User: The target is a DUF3024 domain-containing protein from Vibrio.

Target sequence: MAFSEFECARYLKMMEQCVEAIRPPQAIRAQIDFVAEIDNQSLMLYELSSSFSRDGSTQRYPVAKITYVKTKKHWVLYGMRASGKWMKHSTHTLLELAIGTLQADPDSNFFG

Starting nanobody, numbered sequentially along the chain: QVQLQESGGGLVQAGGSLRLSCAASGRPFNFRLMGWYRQAPGKERELVATIRGRGRTGYADSVRGRFTIARDNAKNTVYLQMNSLNPEDTAVYYCNAFELDFALVEHYLYWGQGTQVTVSS

Folding the sequences together gives this model.
């Protein structure tokens, strides 16, 4: 079952606070920026780049997702591999812990 | 403290090549983003090329196909190979690096002092 409208608003707000903590200074945001979205039962994090597409469009690259597994009542944090496949990083009982782990990037699995 | 130092600039004839280097001194960093900007006389600084920590690159249309950015993580150094240079490439070239230090919850954006590239016709 997808998140309720209330849950979507709450979870997106939490993820947007993470985005603000990791955003680069304004001077280089054309080069790299970030956005969060909700997709079904997942919170999605994308890296944006607007500076170098041939048509001037913003390129979106998935970085991470945090998925709620209802049957197990926990959150799973995934990172995007260079292969284009999602790789499970960790599981957490609280969304805040998953977001904190993503923001901390403890082994450079998400951002670098 | 961390400092970025560019080198490799100079005077070259049109059609020639130069290789710029930008070395970070101080301590090793996990730079999220490094890049090159340039500023010609009387113009605003413009972005030329970028490279992320995982190696994804980007180039301005005016240099695509002629310039190549590369990164040596072991040396904390970024390079800009510039081929088929033309007089419009004449500028001071600046490197930059962006780092987020999660232990200190700090954003660090560093700029070099610049290196002059002059392309004569």
């Amino acid at each position: 079952m997808a998140f309720s409208e209330f849950e979507c608003a709450r979870y997106l707000k939490m993820m947007e606070q993470c985005v603000e903590a990791i955003r680069p200074p304004q001077a280089i945001r054309a080069q790299i920026d970030f956005v969060a979205e909700i997709d079904n039962q997942s919170l999605m994090l994308y890296e944006l780049s607007s500076s170098f597409s041939r048509d001037g469009s913003t390129q979106r690259y998935p970085v991470a997702k945090i998925t709620y597994v209802k049957t197990k009542k926990h959150w799973v944090l995934y990172g995007m591999r260079a292969s284009g496949k999602w790789m499970k990083h960790s599981t957490h009982t609280l969304l805040e812990l998953a977001i904190g782990t993503l923001q901390a990037d403890p082994d450079s699995n998400f951002f670098g | 403290q961390v400092q970025l130092q560019e080198s490799g600039g100079g005077l070259v004839q049109a059609g020639g090549s130069l290789r710029l280097s930008c070395a970070a001194s101080g301590r090793p960093f996990n730079f999220r983003l490094m890049g090159w900007y340039r500023q010609a006389p009387g113009k605003e600084r413009e972005l030329v090329a970028t490279i992320r920590g995982r190696g994804r690159t980007g180039y301005a249309d005016s240099v695509r196909g002629r310039f190549t950015i590369a990164r040596d993580n072991a040396k904390n150094t970024v390079y800009l190979q510039m081929n088929s240079l033309n007089p419009e490439d004449t500028a001071v070239y600046y490197c930059n690096a962006f780092e987020l230090d999660f232990a200190l919850v700090e954003h660090y954006l560093y700029w070099g002092q610049g290196t002059q590239v002059t392309v004569s016709s």

Advisor: All structures and binding effects here are computed rather than measured, so they may be mistaken.

User: The first design combines G58M, L100I and L109R. Binder G58 grazes target F52, L100 rests on target I22, and L109 lies against target P25 and I28. What happens?

Advisor: Predicted binding is reduced, and the model cannot place the nanobody reliably. Arginine may be a poor match for the nonpolar P25 and I28, but any of the mutations could be responsible.

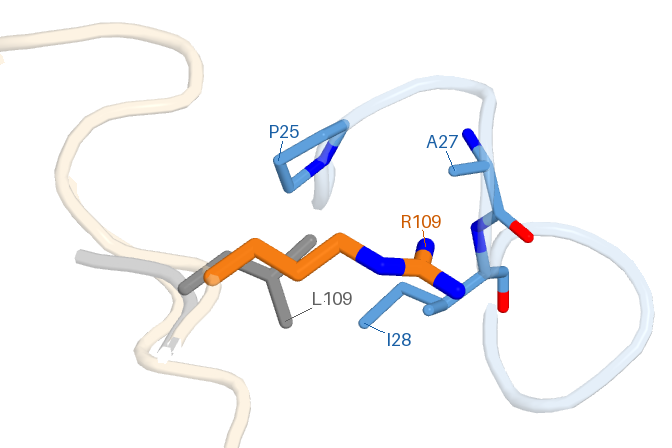
L109R overlaid on the earlier pose near target P25, A27 and I28, with the old side chain gray, the new one orange and target residues blue. Here and below, any dashes link polar atoms that lie close in one sampled model; a bond that most other predictions lack is treated as absent in the text.

User: What about L33M alone? This CDR1 leucine touches target Q31 and I32.

Advisor: Predicted binding is essentially unchanged, so the baseline stays. Methionine keeps only the I32 contact, and binder R52 loses its hydrogen bond to the target Q31 backbone. Another hydrophobic side chain seems to serve about equally well.

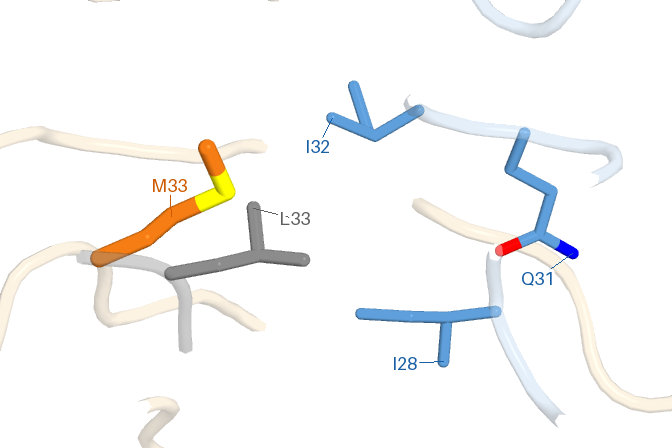
L33M beside target I28, Q31 and I32.

User: Next come G53N and F98N. Binder G53 brushes target G112, while F98 in CDR3 covers target P24, P25 and I28.

Advisor: This design is less likely to bind, by the model, and has no dependable bound structure. Asparagine could lose nonpolar contact at 98 or crowd the space at 53; the effects cannot be separated.

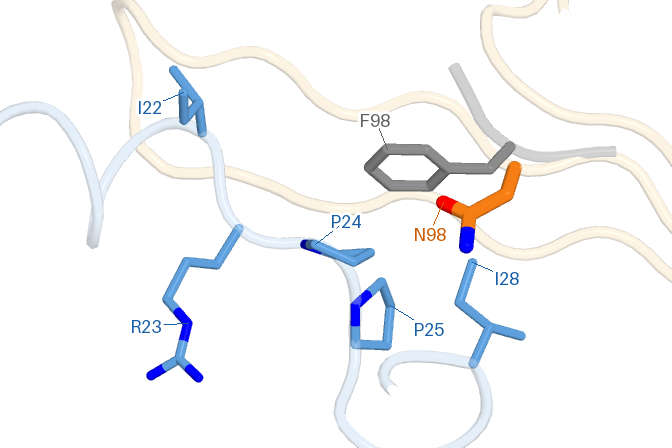
F98N overlaid on the earlier pose near target P24, P25 and I28.

User: And L33F with F98D, changing the leucine on target Q31 and I32 and that same phenylalanine?

Advisor: The prediction is about level with the baseline. D98 only skims target P24 and P25, while F33 contacts target I28 and I32. The new ring may compensate by taking over I28, so a ring at 98 is not indispensable.

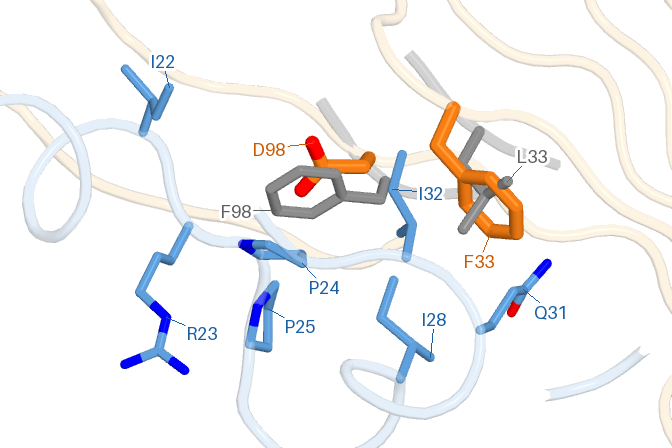
L33F and F98D near target P24, P25, I28 and I32.

User: How do R54N, F102A and H107T fare? Binder R54 hydrogen-bonds to the backbone of target M80 and N109. F102 touches target A104, D105 and F111, and H107 bonds to the target A21 backbone and leans on R23.

Advisor: There is no clear predicted gain or loss. N54 hardly reaches the target, A102 retains only target A104, and T107 settles against target I22. The lost contacts may contribute little, or the new one may offset them.

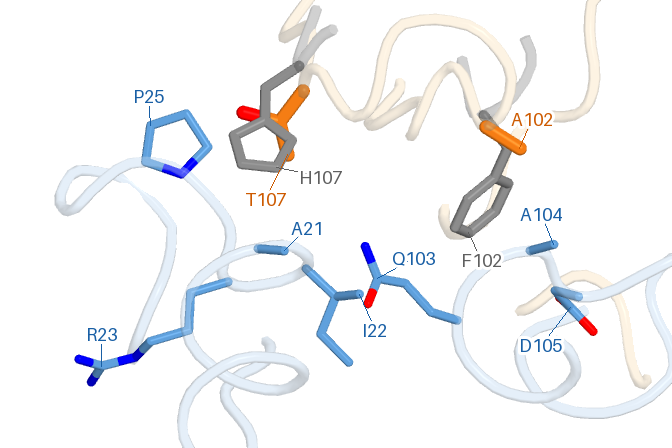
H107T and F102A near target A21, I22 and A104.

User: What of L33R and L100G? The leucines sit against target Q31 and I32, and target I22, respectively.

Advisor: The pair is expected to reduce affinity, and no trustworthy pose emerges. A charge beside I32 and the removal of a side chain from I22 could each spoil hydrophobic contact.

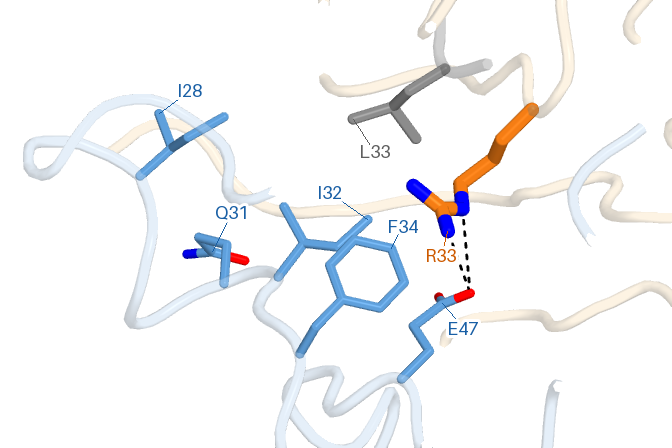
L33R near target I28, Q31 and I32.

User: Suppose the only mutation is R54K, at the CDR2 arginine that bonds to target M80 and N109 and touches G112.

Advisor: Predicted binding stays about the same. Lysine preserves both backbone bonds and adds one between its own backbone and that of target G112. One long, positive side chain apparently substitutes for the other.

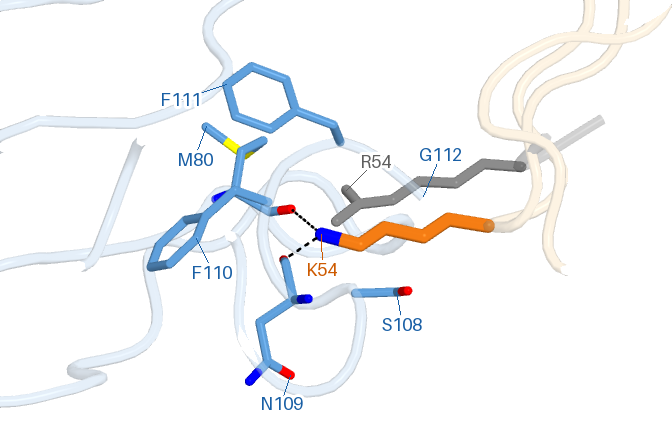
R54K with target M80, N109 and G112.

User: Now N30Q, G58A and N96H. These have only faint contacts: N30 with target S108, G58 with target F52, and N96 with target I28 and Q31.

Advisor: The model sees little difference in binding. H96 hydrogen-bonds to target Q31, A58 meets target F52 and Q30 remains peripheral. These added contacts bring no evident benefit, so the starting design is still the baseline.

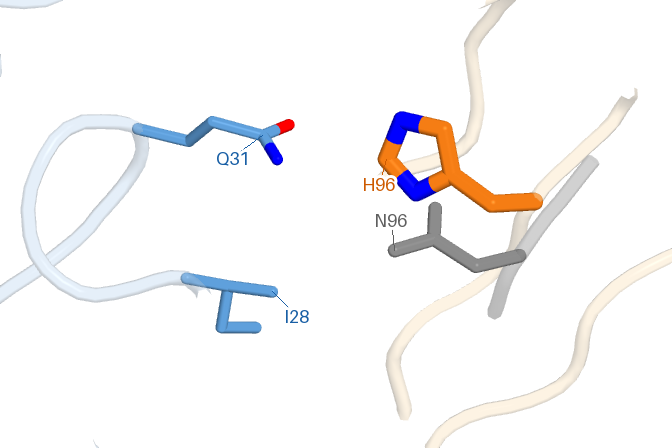
N96H beside target I28 and Q31.

User: What follows from T50K, R54Y, F102N and L109I? Binder T50 touches target Q31 and F52, R54 bonds to target M80 and N109, F102 meets target A104, D105 and F111, and L109 covers target P25 and I28.

Advisor: A predicted loss, with the bound arrangement left uncertain. A long, charged lysine may fit badly between Q31 and F52, though the other mutations are suspects too.

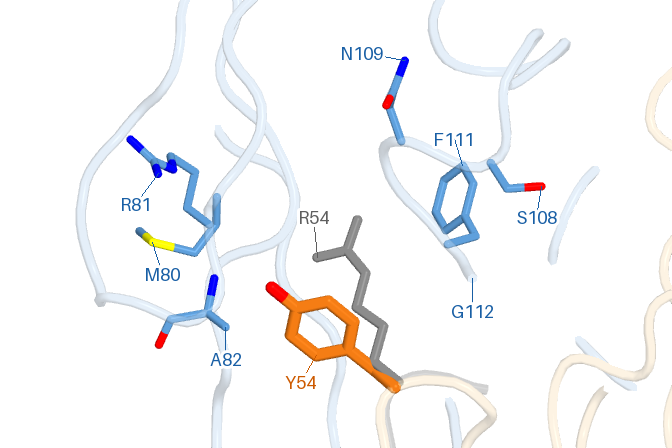
R54Y overlaid on the earlier pose near target M80, N109 and G112.

User: How about H107Q, replacing the CDR3 histidine that bonds to the target A21 backbone and contacts R23?

Advisor: Predicted binding is improved, and this becomes the baseline. Q107 hydrogen-bonds to the target R23 backbone, while binder T50 gains a bond to target Q31 and R52 touches target I32. The flexible amide may let the nanobody seat itself better.

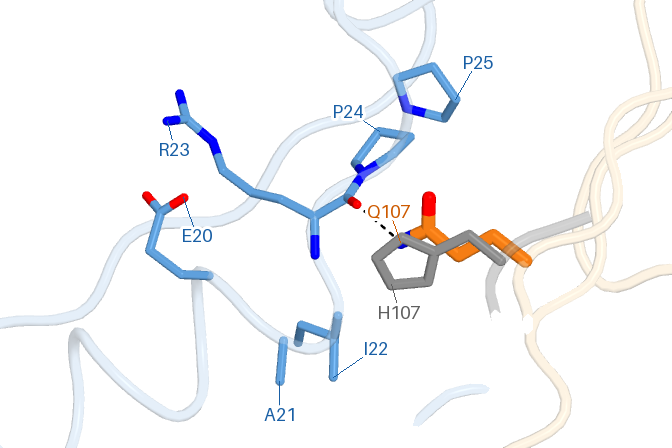
H107Q near target A21, I22 and R23.

User: On that baseline, what do R32Y and V105G do? Binder R32 forms a salt bridge with target D105 and touches F111; V105 makes no lasting contact.

Advisor: They give a large predicted gain, and both are carried forward. Y32 lies against target I32, F34 and F111 and hydrogen-bonds to E47, while G105 only grazes target A21 and I22. Tyrosine plausibly suits this spot by pairing a ring for the hydrophobic residues with a hydroxyl for the acid. Glycine might also help the loop bend, so the credit cannot be divided.

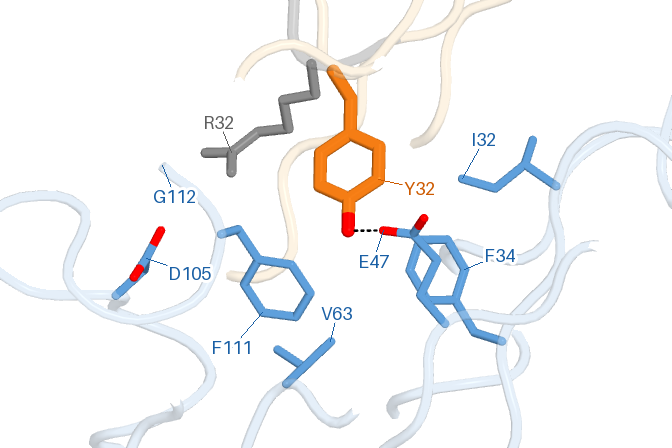
R32Y among target I32, F34, E47 and F111.

User: Consider G35P, R52S, F98L and D101Y. Binder G35 skims target Q31, R52 has a salt bridge to target E47, F98 touches target P24 and I28, and D101 brushes target I22.

Advisor: This design is predicted to bind much worse. P35, S52 and Y101 hold no persistent contacts, and L98 keeps only target I28. Binder Y37 and N96 also lose interactions with target Q31. Proline may distort its strand, and serine is probably too short to reach E47.

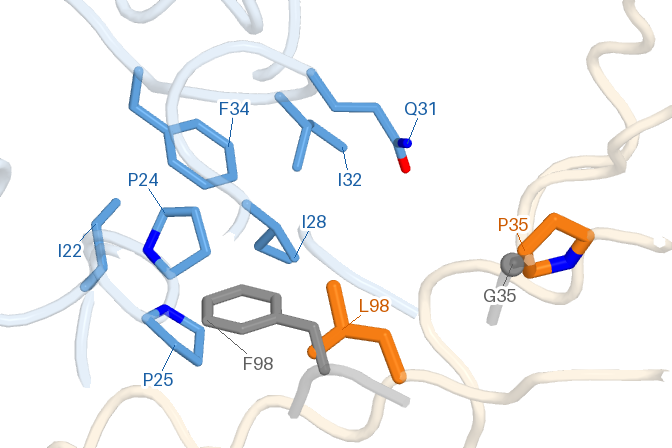
F98L and G35P near target P24, I28 and Q31.

User: And G58Y, D101E and F102N? Binder G58 and D101 lightly touch target F52 and I22, respectively. In this baseline, F102 nestles among target C18, V19, I22, L102, Q103 and F111.

Advisor: Predicted binding is sharply reduced. N102 lies by target A104 and D105 instead, Y58 meets target S49 and Q59, and E101 makes no stable contact. Binder A103 loses its backbone bond to target Q103. A displaced CDR3 or the bulk at 58 could be the cause.

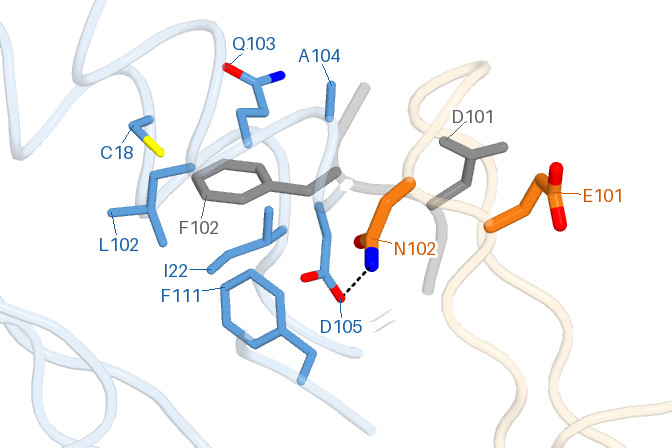
F102N and D101E near target C18, I22, A104 and D105.

User: What about Y32P, T50D, R52P and D101V? Binder Y32 spans target I32, F34, E47 and F111, T50 bonds to target Q31, R52 pairs with target E47, and D101 grazes target I22.

Advisor: These are expected to reduce affinity. D50 keeps the Q31 bond, but both prolines make only glancing contact and V101 makes no consistent one. Losing the aromatic ring and the bonds to target E47 is a plausible explanation.

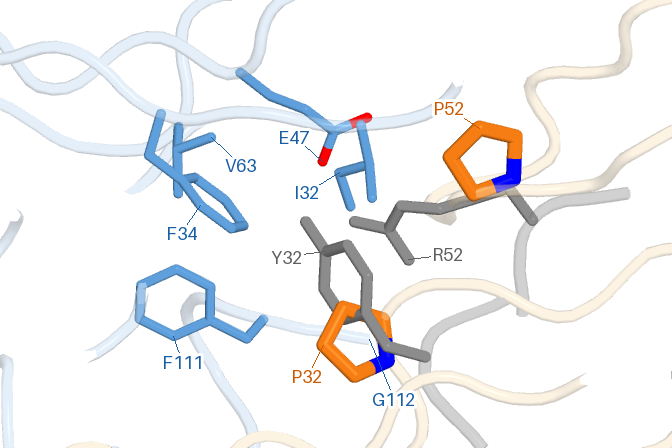
Y32P and R52P near target I32, F34, E47 and F111.

User: Then R52Y, L100I and F102G. Binder R52 has its salt bridge to target E47, L100 touches target I22 and F34, and F102 sits in the hydrophobic patch around target I22 and F111.

Advisor: The design is more likely to bind, by the model, and becomes the baseline. Y52 rests against target I32 and E47 and hydrogen-bonds to the Q31 backbone. I100 extends to target F111, and G102 bonds through its backbone to target Q103. Isoleucine may take over some of the space the ring vacates, though no mutation is isolated here. Neither the salt bridge from 52 nor the ring at 102 appears essential.

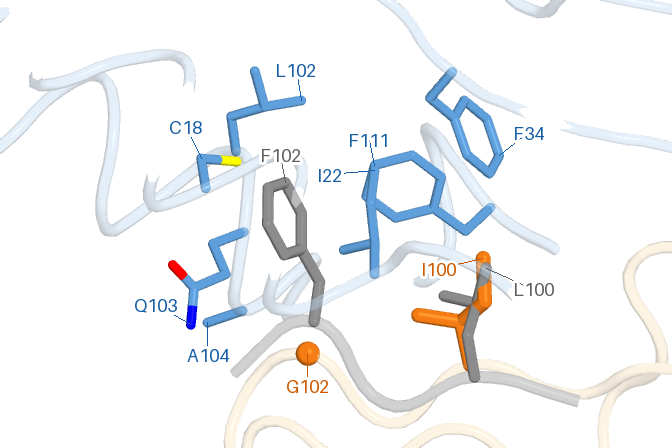
F102G and L100I near target I22, F34, Q103 and F111.

User: What happens with N30S, L104A, E106R and Q107T? Binder N30 bonds to target S108, L104 has no regular contact, and E106 skims target A21. Q107 now bonds to the target A21 backbone and touches I22 and R23.

Advisor: Another predicted gain, so all of them enter the baseline. T107 sits against target I22, and binder Y52 adds a hydrogen bond to target S49. S30, A104 and R106 make little or no contact, and binder R64 comes close to the like-charged target R54. The contacts do not clearly explain the improvement.

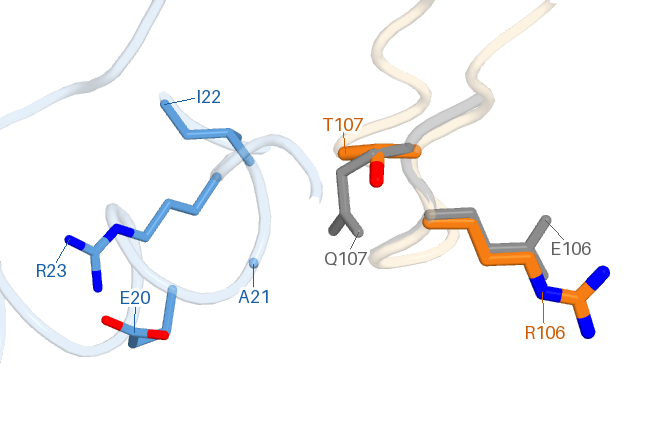
Q107T and E106R near target A21, I22 and R23.

User: How do F31L, L33M and Y108W compare? Of these binder residues, only L33 reliably touches the target, at Q31 and I32.

Advisor: Predicted binding is reduced. M33 keeps those contacts, and L31 and W108 stay off the target, but binder Y52 loses its bonds to target Q31 and S49, and N96 its bond to Q31. Since L33M alone is neutral in the starting design, the other mutations may be altering loop shape indirectly.

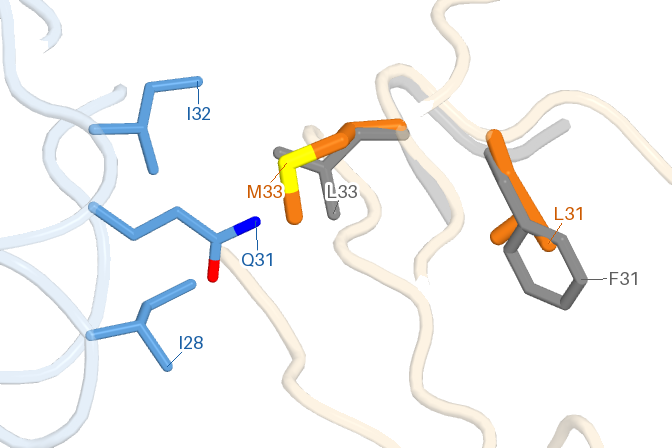
L33M and F31L with target I28, Q31 and I32.

User: And G102Y alone, at the glycine whose backbone bonds to target Q103?

Advisor: It is predicted to bind worse. Y102 touches target Q103, A104, D105 and F111, but the backbone bond disappears. Binder I100 loses target F111, and Y52 loses target I32 and S49. In this baseline, a ring seems to compete with I100 and shift the wider interface.

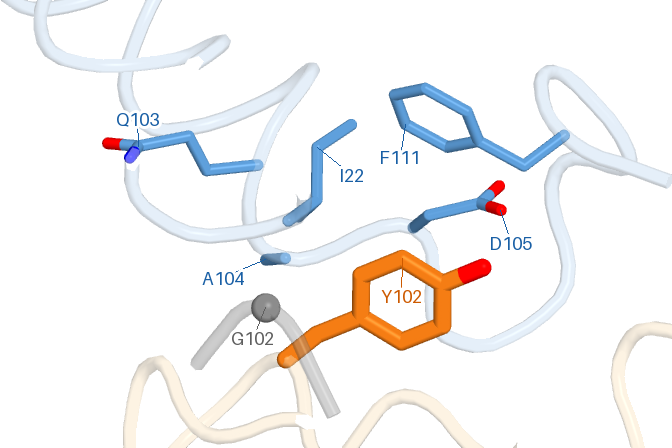
G102Y near target Q103, A104, D105 and F111.

User: Which design is best overall?

Advisor: The standing baseline, which carries N30S, R32Y, R52Y, L100I, F102G, L104A, V105G, E106R and H107T. It is predicted to bind far better than the start, with a confidently modelled interface.

Its sequence is: QVQLQESGGGLVQAGGSLRLSCAASGRPFSFYLMGWYRQAPGKERELVATIYGRGRTGYADSVRGRFTIARDNAKNTVYLQMNSLNPEDTAVYYCNAFEIDGAAGRTYLYWGQGTQVTVSS

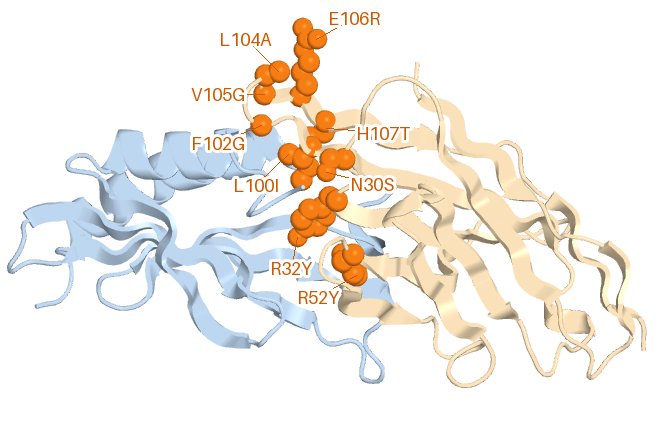
The final complex, with the target pale blue, the binder pale orange and side chains that differ from the start as orange spheres.

User: So what does this target want from a binder?

Advisor: The predictions favor hydrophobic coverage combined with well-placed hydrogen bonds. Tyrosines at binder 32 and 52 supply both around target I32 and E47, with Y32 also reaching target F34 and F111. Nonpolar side chains suit binder 33, 100 and 109: L33 on target I32, I100 on target I22, F34 and F111, and L109 on target P25 and I28. Binder F98 shares that last patch, though it can be replaced when 33 is phenylalanine.

Target Q31 takes hydrogen bonds from binder Y37, T50, Y52 and N96, and binder R56 keeps a salt bridge to target E47. Alongside I100 and Y52, glycine is favored over tyrosine at binder 102. Glutamine or threonine suits binder 107, and binder 54 tolerates lysine.

The predictions caution against arginine at binder 33 or 109, lysine at 50, proline at 32, 35 or 52, and bulky residues at 58, although each of these warnings comes from designs with several mutations. Even residues away from the target, such as binder F31 and Y108, may be best left alone.